# Mutating an antibody Fv against a Microbacteriaceae N-acetyltransferase

A proline, followed directly by three arginines and a lysine, marks the site on this target, an N-acetyltransferase from Microbacteriaceae. The proline sits in a loop between a strand and a helix, and the binder, an antibody Fv, covers this loop and the neighbouring strands. The structures and effects described here are predictions from a structural model, plausible but not checked by experiment.

Target sequence: MSTMIRNEPGQNRYTIALDDQVAGFADYRLEGSRIVFTRTEVDPRRRKAGLAGALVEYALDDVRTSSALTVVPQCTFVAHFIDAHPDYQELVDRG

Starting binder: VH: EVQLEESGGGLVTPGGSLRLSCAASGYTIKDDFMSWVRQTPEKRLEWVAFISFDGDDTSYPDTVKGRFTISRDDAKNTLYLQMSSLQSEDTAMYYCTRLGDDGYDYWGRGTTLTVSS VL: QAVVTQESALTTSPGETVTLTCRSSTGAVTEDDDVNWVQEKPDHLFTGLIGADNERVAGVPVRFSGSLIGGKAALTITGAQTEDEAIYFCALVIDEETVFGGGTKLTVL

Folding the sequences together gives this model.
């Protein structure tokens, strides 16, 4: 099973795919210097396979390295993820 | 208010075909994982079809695999269940549902299928 | 094939705490399992109560809570009300398929 995560800026979302089948996404909205994560959804048949965690980890790493954007964790999952992984709090505190 | 409204149920003889529709209003089914669940006359709930948010991945239990096809038309905000080779055991109330992180949170009121001679 | 088993019927009174259980033939229900709870009221009115990680569906009263007790999934109603009289189904995702329990008829007298 192969996993691919990518930013789809034309749709304002990060996607995660398993064996070329998209299994989830993390939606965002760009507001000036802010990236607002609004919704995280993963395939309910595979929820416990760590898909949402992997997806959000990639997205936050991408924001950290590829932008100066400030993260607004409007999505409950992203907010909980940052609480559990405090190194990402710096992205909420940016600017 | 979110509403899911099933239609297309009816009386069918064994071997027949029927298509169920589920029209959503008050929200957009785009990007939702959707399912069909049926309640048998014995009051048992059975999952019968699943479709991914983009429509590219579908699944079915062995009891209906090859006979039932789930599909979606996000532009029409509508979910479908095409059923063929119907058998008496398919008699049930059919519900369209959303299955996401909140579980089975949105349900329609159901449409009845009766398969009888 | 996996079987999910619930109490067939339970009776409680307004203000009481009642717990409904949900067990799997495949083994103990753990935090790694995806457990859902739904409510059926007359006439065929289904509503979601509890979803992933025992999170309440938006708008569900706080008296409803999901948990794991003794290798079973549990739905607890703390301070039951007369409008809680209903049939409650649990569902487990087993091998990427949903398996529903037989439902528990809760009577509130």
């Amino acid at each position: 099973m192969s996993t691919m995560i990518r930013n789809e800026p034309g749709q304002n979302r990060y996607t995660i795919a398993l064996d070329d089948q998209v299994a989830g996404f993390a939606d965002y909205r760009l507001e000036g210097s802010r990236i607002v994560f609004t919704r995280t959804e993963v395939d309910p048949r595979r929820r416990k396979a760590g898909l949402a965690g992997a997806l959000v980890e990639y997205a936050l790493d991408d924001v950290r390295t590829s932008s100066a954007l400030t993260v607004v964790p409007q999505c409950t999952f992203v907010a909980h993820f940052i609480d559990a992984h405090p190194d990402y709090q710096e992205l909420v505190d940016r600017g | 208010e979110v509403q899911l409204e099933e239609s297309g149920g009816g009386l069918v003889t064994p071997g027949g075909s029927l298509r169920l529709s589920c029209a959503a209003s008050g929200y957009t089914i785009k990007d939702d994982f959707m399912s069909w669940v049926r309640q048998t006359p014995e009051k048992r709930l059975e999952w019968v079809a699943f479709i991914s948010f983009d429509g590219d991945d579908t699944s079915y239990p062995d009891t209906v695999k090859g006979r039932f096809t789930i599909s979606r038309d996000d532009a029409k905000n509508t979910l479908y269940l095409q059923m063929s080779s119907l058998q008496s055991e398919d008699t049930a109330m059919y519900y369209c549902t959303r299955l996401g992180d909140d579980g089975y949170d949105y349900w329609g009121r159901g449409t009845t299928l009766t398969v009888s001679s | 094939q996996a079987v999910v088993t619930q109490e067939s019927a339970l009776t409680t009174s307004p203000g009481e705490t009642v717990t409904l259980t949900c067990r799997s033939s495949t083994g103990a229900v753990t935090e790694d399992d995806d457990v859902n709870w739904v409510q059926e009221k007359p006439d065929h009115l289904f509503t979601g109560l509890i979803g992933a990680d025992n999170e309440r569906v938006a708008g569900v009263p706080v008296r409803f809570s999901g948990s794991l007790i003794g290798g079973k999934a549990a739905l607890t109603i703390t301070g039951a009300q007369t409008e809680d009289e209903a049939i409650y189904f649990c569902a487990l995702v087993i091998d990427e398929e949903t398996v529903f329990g037989g439902g528990t008829k809760l009577t509130v007298l």

Binder residues are labelled heavy or light and numbered sequentially along each chain, not by an antibody scheme. Each mutant is made from, and compared with, the parent sequence, meaning the best design up to that point.

## 1. Heavy D56→R

Heavy D56, in CDR-H2, only grazes target Q21. In the D56→R mutant, the binder's predicted hold on the target is stronger, and the mutation enters the parent sequence.

Heavy R56 forms a backbone hydrogen bond with target Q21, and light V93 comes to rest against target R45. The arginine makes no salt bridge, so the gain may reflect better seating of the loop more than charge pairing.

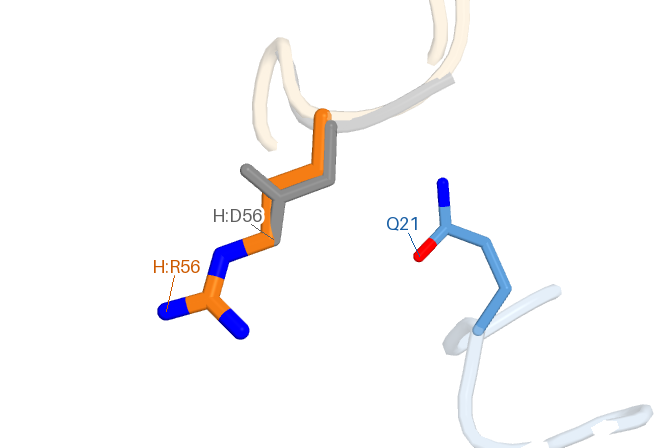
Heavy D56→R beside target Q21, with the old side chain in gray, the new one in orange and target residues in blue. Dashes in these pictures mark polar contacts in a single prediction; the discussion ignores those that don't recur across predictions.

## 2. Heavy D32→N/F53→A/L99→F

Heavy D32 (CDR-H1) forms a salt bridge with target R39, heavy F53 (CDR-H2) lies on target V22 and F25, and heavy L99 (CDR-H3) meets target P44. With these mutations, predicted binding is down, and the parent sequence stands.

Heavy N32 reduces the salt bridge to a hydrogen bond, heavy A53 scarcely reaches target F25, and heavy F99 still meets the proline. Light E31 and D53 also let go of target K48. Losing the charge pair or the aromatic cover could each be costly, but their effects cannot be separated.

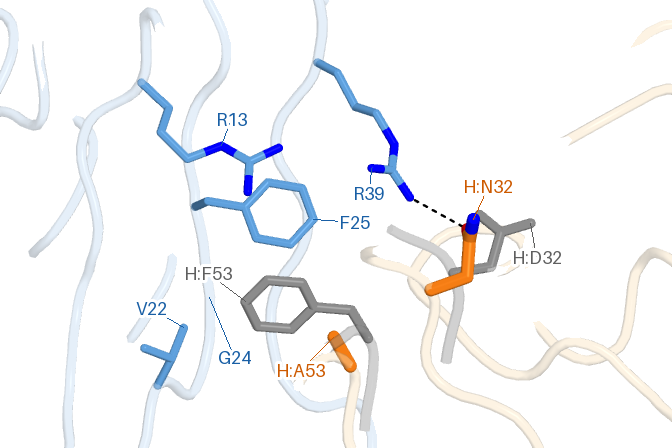
Heavy F53→A and D32→N with target R13, V22, F25 and R39.

## 3. Heavy L99→W/D101→E and light D32→G

In CDR-H3, heavy L99 contacts target P44, while heavy D101 pairs with target R47 and lies near the like-charged target E41. Light D32, in CDR-L1, brushes target K48. This combination is a predicted winner for binding, and all three mutations are carried forward.

Heavy W99 spans target P44 and R45. Heavy E101 keeps the salt bridge and adds a backbone hydrogen bond with target E41, although the like charges remain close. Light G32 makes little contact, and light D33 takes over target K48 from light E31 and D53. The broad indole and the longer acid plausibly fit the loop better, but no single mutation can be credited.

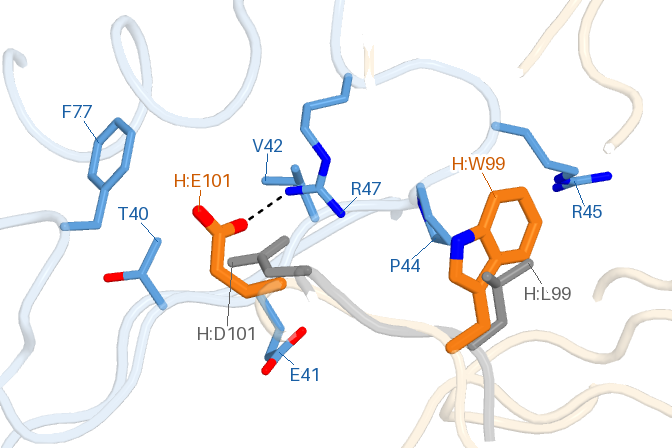
Heavy D101→E and L99→W with target E41, P44, R45 and R47.

## 4. Heavy F53→Y and light E55→S/V93→A

Heavy F53 covers target V22 and F25, light E55 (CDR-L2) hydrogen-bonds to target H80, and light V93 (CDR-L3) lightly touches target P44 and R45. The model suggests that this mutant binds far less strongly than the parent sequence, and it is dropped.

Heavy Y53 keeps the same partners, but neither shortened light-chain residue holds a steady contact. Heavy R56 loses its bond to target Q21, and light E96 no longer lies against target R46. The lost light-chain contacts may be responsible, as may a hydroxyl brought to a nonpolar patch.

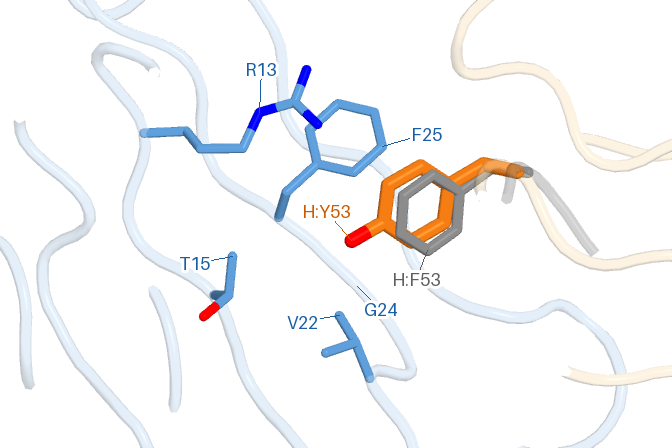
Heavy F53→Y with target R13, V22 and F25.

## 5. Light D53→E

Light D53, in CDR-L2, has no stable contact with the target in this parent sequence. In the D53→E mutant, the computed hold on the target is essentially unchanged, and the aspartate stays.

The longer side chain just reaches target F77. A carboxylate probably gains little from skimming an aromatic ring.

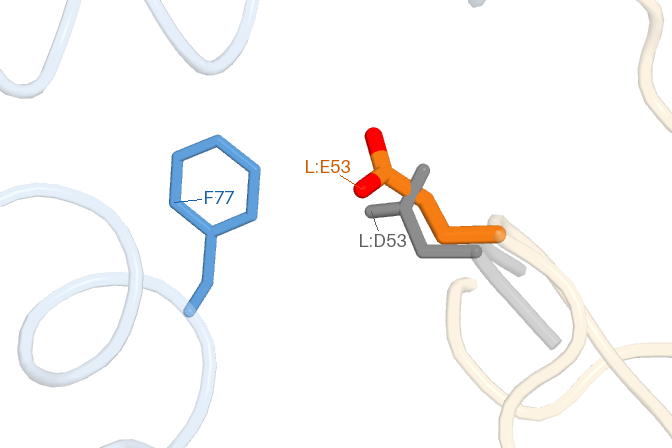
Light D53→E near target F77.

## 6. Light D33→E

Light D33, in CDR-L1, forms a salt bridge with target K48. With glutamate in its place, predicted binding is flat, and the mutation is not kept.

Light E33 retains the bridge and adds some packing against the lysine. A flexible lysine can presumably meet an acid of either length.

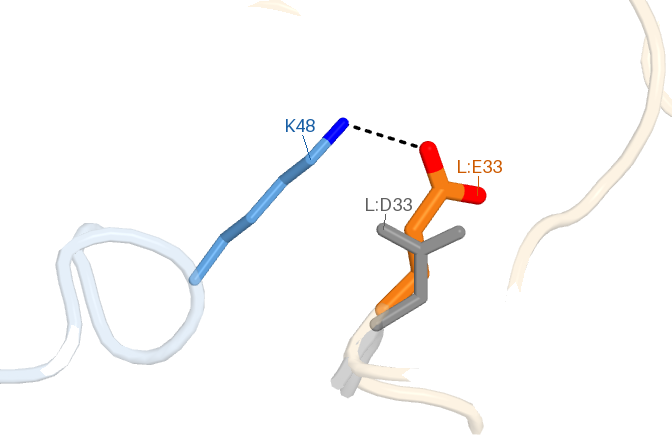
Light D33→E with target K48.

## 7. Heavy D57→S

Heavy D57, in CDR-H2, bridges to target R45 and R46, touches target Q21 and sits near the acidic target D43. D57→S is predicted to be neutral for binding, and the parent sequence is retained.

Heavy S57 makes only a hydrogen bond to target R45. Relief from the neighbouring negative charge may offset the lost salt bridges, which would make them worth less than they appear.

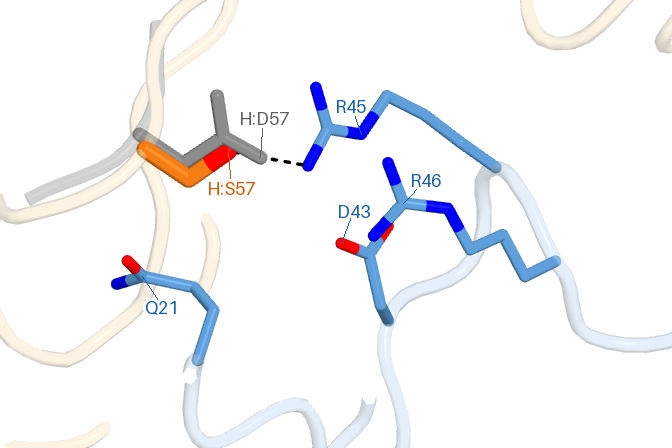
Heavy D57→S with target Q21, D43, R45 and R46.

## 8. Heavy F33→T

Heavy F33, in CDR-H1, lies along the target from E41 to P44. The F33→T mutant appears, in the model, to bind far less strongly than the parent sequence and is discarded.

Heavy T33 touches only the proline. Heavy F53 picks up target A23 and G24, while the hydrogen bonds from heavy R56 to target Q21 and from heavy S59 to target R45 disappear. The penalty may come from this disturbance of CDR-H2 more than from the smaller side chain itself.

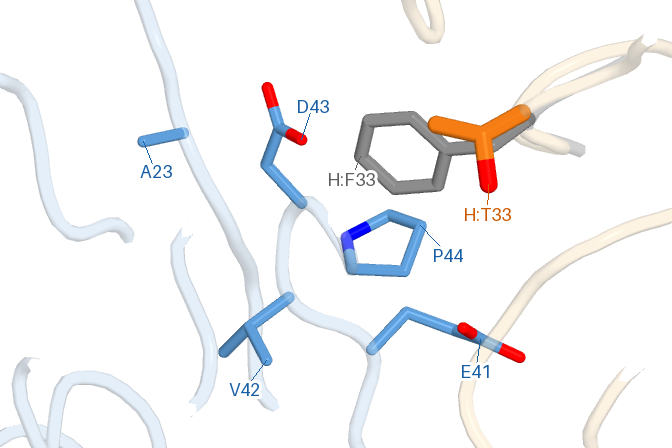
Heavy F33→T with target E41, V42, D43 and P44.

## 9. Heavy F53→H/S59→T and light V93→I

Heavy F53 rests on target V22 and F25, heavy S59 (CDR-H2) hydrogen-bonds to target R45, and light V93 grazes target P44 and R45. In this mutant, the predicted hold on the target is much weaker, and none of the mutations is kept.

Heavy H53 and light I93 keep their predecessors' partners, but heavy T59 loses the hydrogen bond, and heavy R56 again releases target Q21. A more polar ring on the nonpolar patch and the missing bonds are all candidate causes.

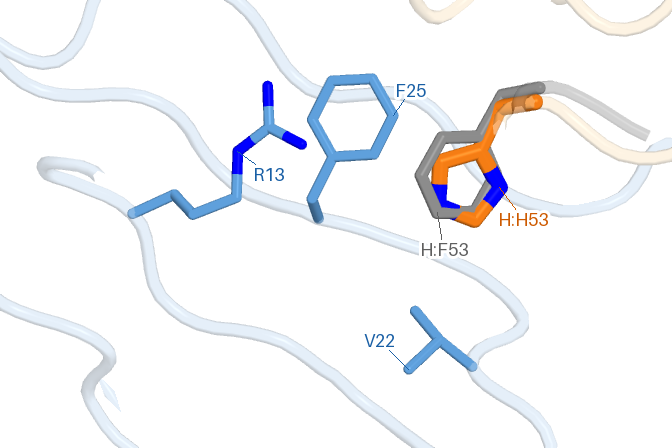
Heavy F53→H with target R13, V22 and F25.

## 10. Heavy F53→W

Here heavy F53, the partner of target V22 and F25, is changed alone. Computed binding is level with the parent sequence, which keeps its phenylalanine.

Heavy W53 covers the same residues and adds a hydrogen bond to the backbone of target V22. The patch seems to accept a larger, mostly nonpolar ring without rewarding the extra bond.

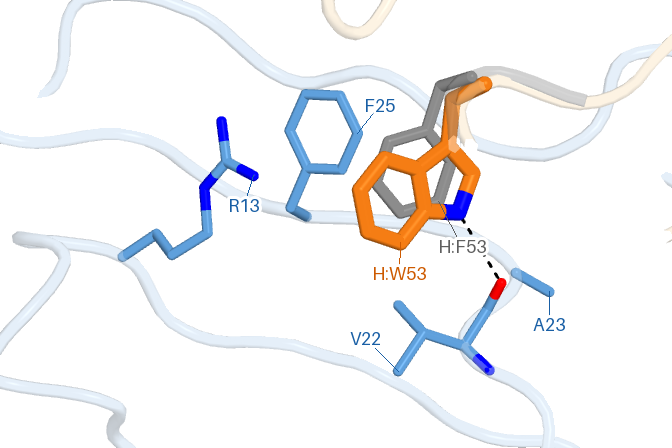
Heavy F53→W with target R13, V22, A23 and F25.

## 11. Heavy F53→R

The same phenylalanine, lying over target V22 and F25, now becomes arginine. F53→R is predicted to be a heavy loser for binding and is rejected.

The model cannot place this mutant reliably, so no new contacts can be assigned. A charged side chain is likely ill-suited to a valine and phenylalanine surface, particularly with target R13 nearby.

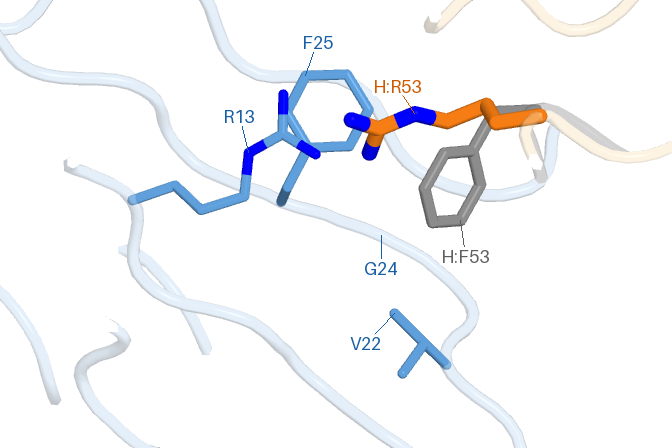
Heavy F53→R, laid onto the parent sequence's pose, with target R13, V22 and F25.

## 12. Light A52→V

Light A52, in CDR-L2, sits against target R47. The A52→V mutant is expected to bind about as strongly as the parent sequence and is not adopted.

Light V52 touches the same arginine and nothing new. There seems to be room for the added methyl groups, but little for them to gain.

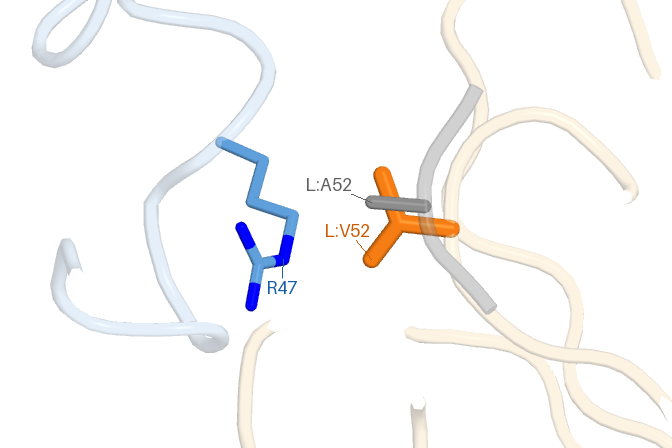
Light A52→V with target R47.

## 13. Light D34→N

Light D34, in CDR-L1, lies against target R47 and forms a salt bridge with it. In the D34→N mutant, the modelled hold on the target is stronger, and this becomes the parent sequence.

Light N34 stays against the arginine and hydrogen-bonds to the backbone of target P44. Light D53 now bridges to target R47, and heavy E101 fits more closely against target E41 and R47, although heavy G100 loses its backbone bond to that arginine. An amide can donate a hydrogen bond to a backbone carbonyl, which a carboxylate cannot. The binder therefore seems to gain an anchor while other acids satisfy the arginine.

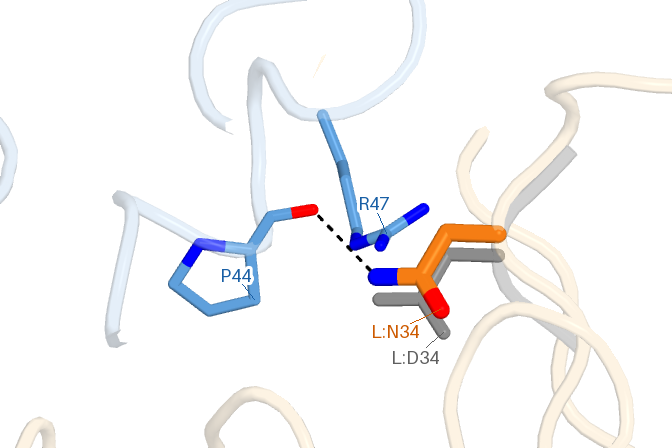
Light D34→N with target P44 and R47.

## 14. Heavy D32→E

Heavy D32 pairs with target R39. With the longer acid, predicted binding is down, and the aspartate is retained.

Heavy E32 keeps the salt bridge but comes close to target E41, and heavy E101 loses its packing against target R47. The extra methylene probably carries the negative charge too near the target's own acid.

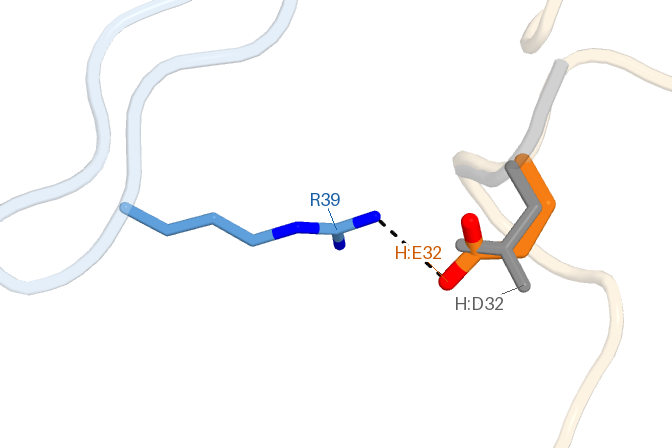
Heavy D32→E with target R39.

## 15. Light D53→E

This mutation returns in a parent sequence where light D53 forms a salt bridge with target R47. This time D53→E is a predicted loser for binding, and it is left out.

Light E53 preserves the bridge, but heavy E101 eases away from target E41 and R47, and light D33 loses its packing on target K48. Extra length that was harmless at an idle position may now unsettle the arrangement around the arginine.

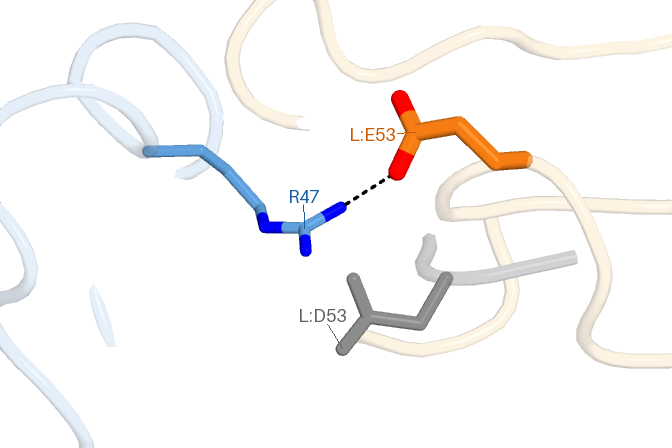
Light D53→E with target R47, the old binder laid onto the new pose.

## 16. Heavy F33→N

Heavy F33 still runs along target E41, V42, D43 and P44. By prediction, the F33→N mutant binds about as strongly as the parent sequence, which remains unchanged.

Heavy N33 touches only the proline, as threonine did, but the CDR-H2 hydrogen bonds survive. The ring is thus apparently dispensable here. The residue's own contacts do not explain why asparagine and threonine differ, and the two were tested in different parent sequences.

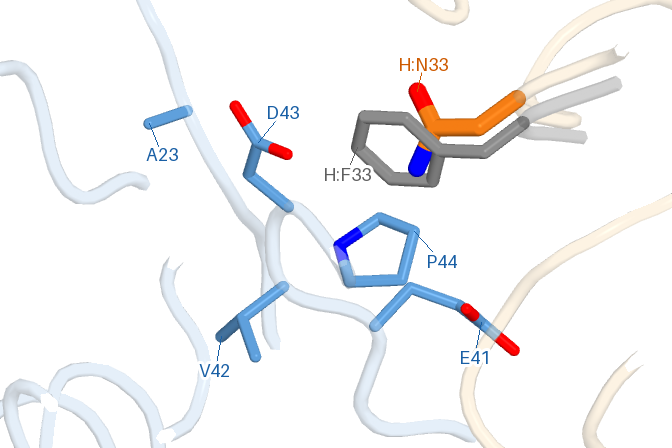
Heavy F33→N with target E41, V42, D43 and P44.

## 17. Light V93→G

Light V93, in CDR-L3, now lies against target R45. In the V93→G mutant, the predicted hold on the target is weaker, and the valine stays.

Light G93 makes no lasting contact, and heavy E101 loses its packing against target R47. Glycine removes a nonpolar surface beside target R45 and may also loosen the loop.

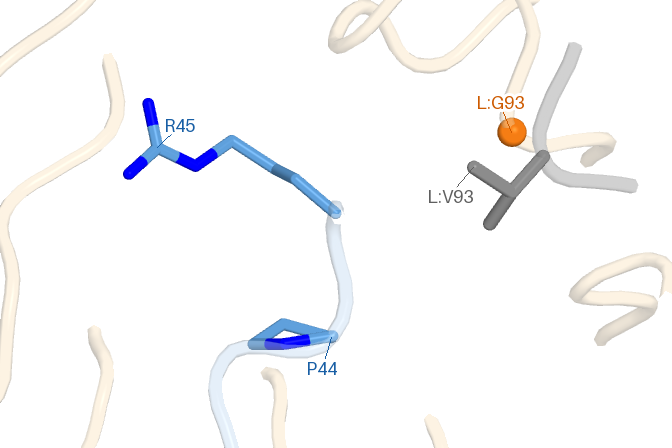
Light V93→G with target P44 and R45.

## The resulting design

The best design overall is mutant 13, which carries heavy D56→R/L99→W/D101→E and light D32→G/D34→N. It is predicted to bind far better than the starting design, and its interface is modelled with confidence.

Final binder: VH: EVQLEESGGGLVTPGGSLRLSCAASGYTIKDDFMSWVRQTPEKRLEWVAFISFDGRDTSYPDTVKGRFTISRDDAKNTLYLQMSSLQSEDTAMYYCTRWGEDGYDYWGRGTTLTVSS VL: QAVVTQESALTTSPGETVTLTCRSSTGAVTEGDNVNWVQEKPDHLFTGLIGADNERVAGVPVRFSGSLIGGKAALTITGAQTEDEAIYFCALVIDEETVFGGGTKLTVL

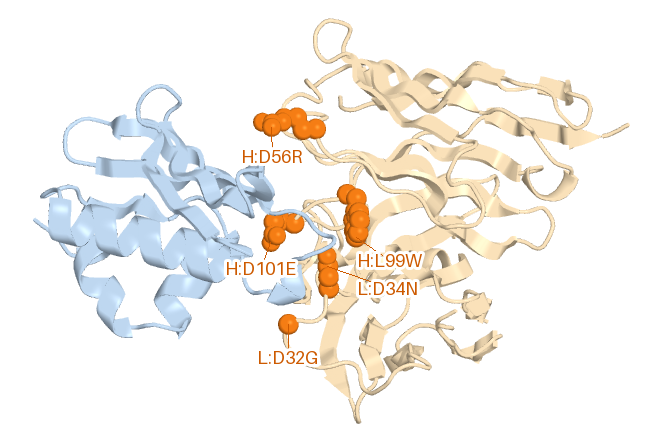
The whole final complex, with the target in pale blue, the binder in pale orange and the side chains that differ from the start as orange spheres.

## What the target wants from a binder

The predictions favor a binder that surrounds target P44 and R45 with nonpolar side chains, here heavy F33, F50 and W99 and light V93. They also favor an amide at light 34 to hydrogen-bond to the proline's backbone. Target V22 and F25 are best met by phenylalanine or tryptophan at heavy 53, and arginine is preferred to aspartate at heavy 56, beside target Q21.

The basic residues call for acids in the right places: heavy D31 for target R13, heavy D32 for R39, light E96 for R46, heavy E101 and light D53 for R47, and either acid at light 33 for K48. More salt bridges are not automatically better, since those of heavy D57 can go at no predicted cost and light 34 does better uncharged.

The predictions argue against lengthening the acids at heavy 32 or, once it pairs with target R47, at light 53. They also disfavor arginine at heavy 53, glycine at light 93 and threonine at heavy 33, although asparagine is tolerated there. Alanine, tyrosine and histidine at heavy 53 appear only in poorer combined mutants, so they remain suspect without being individually implicated.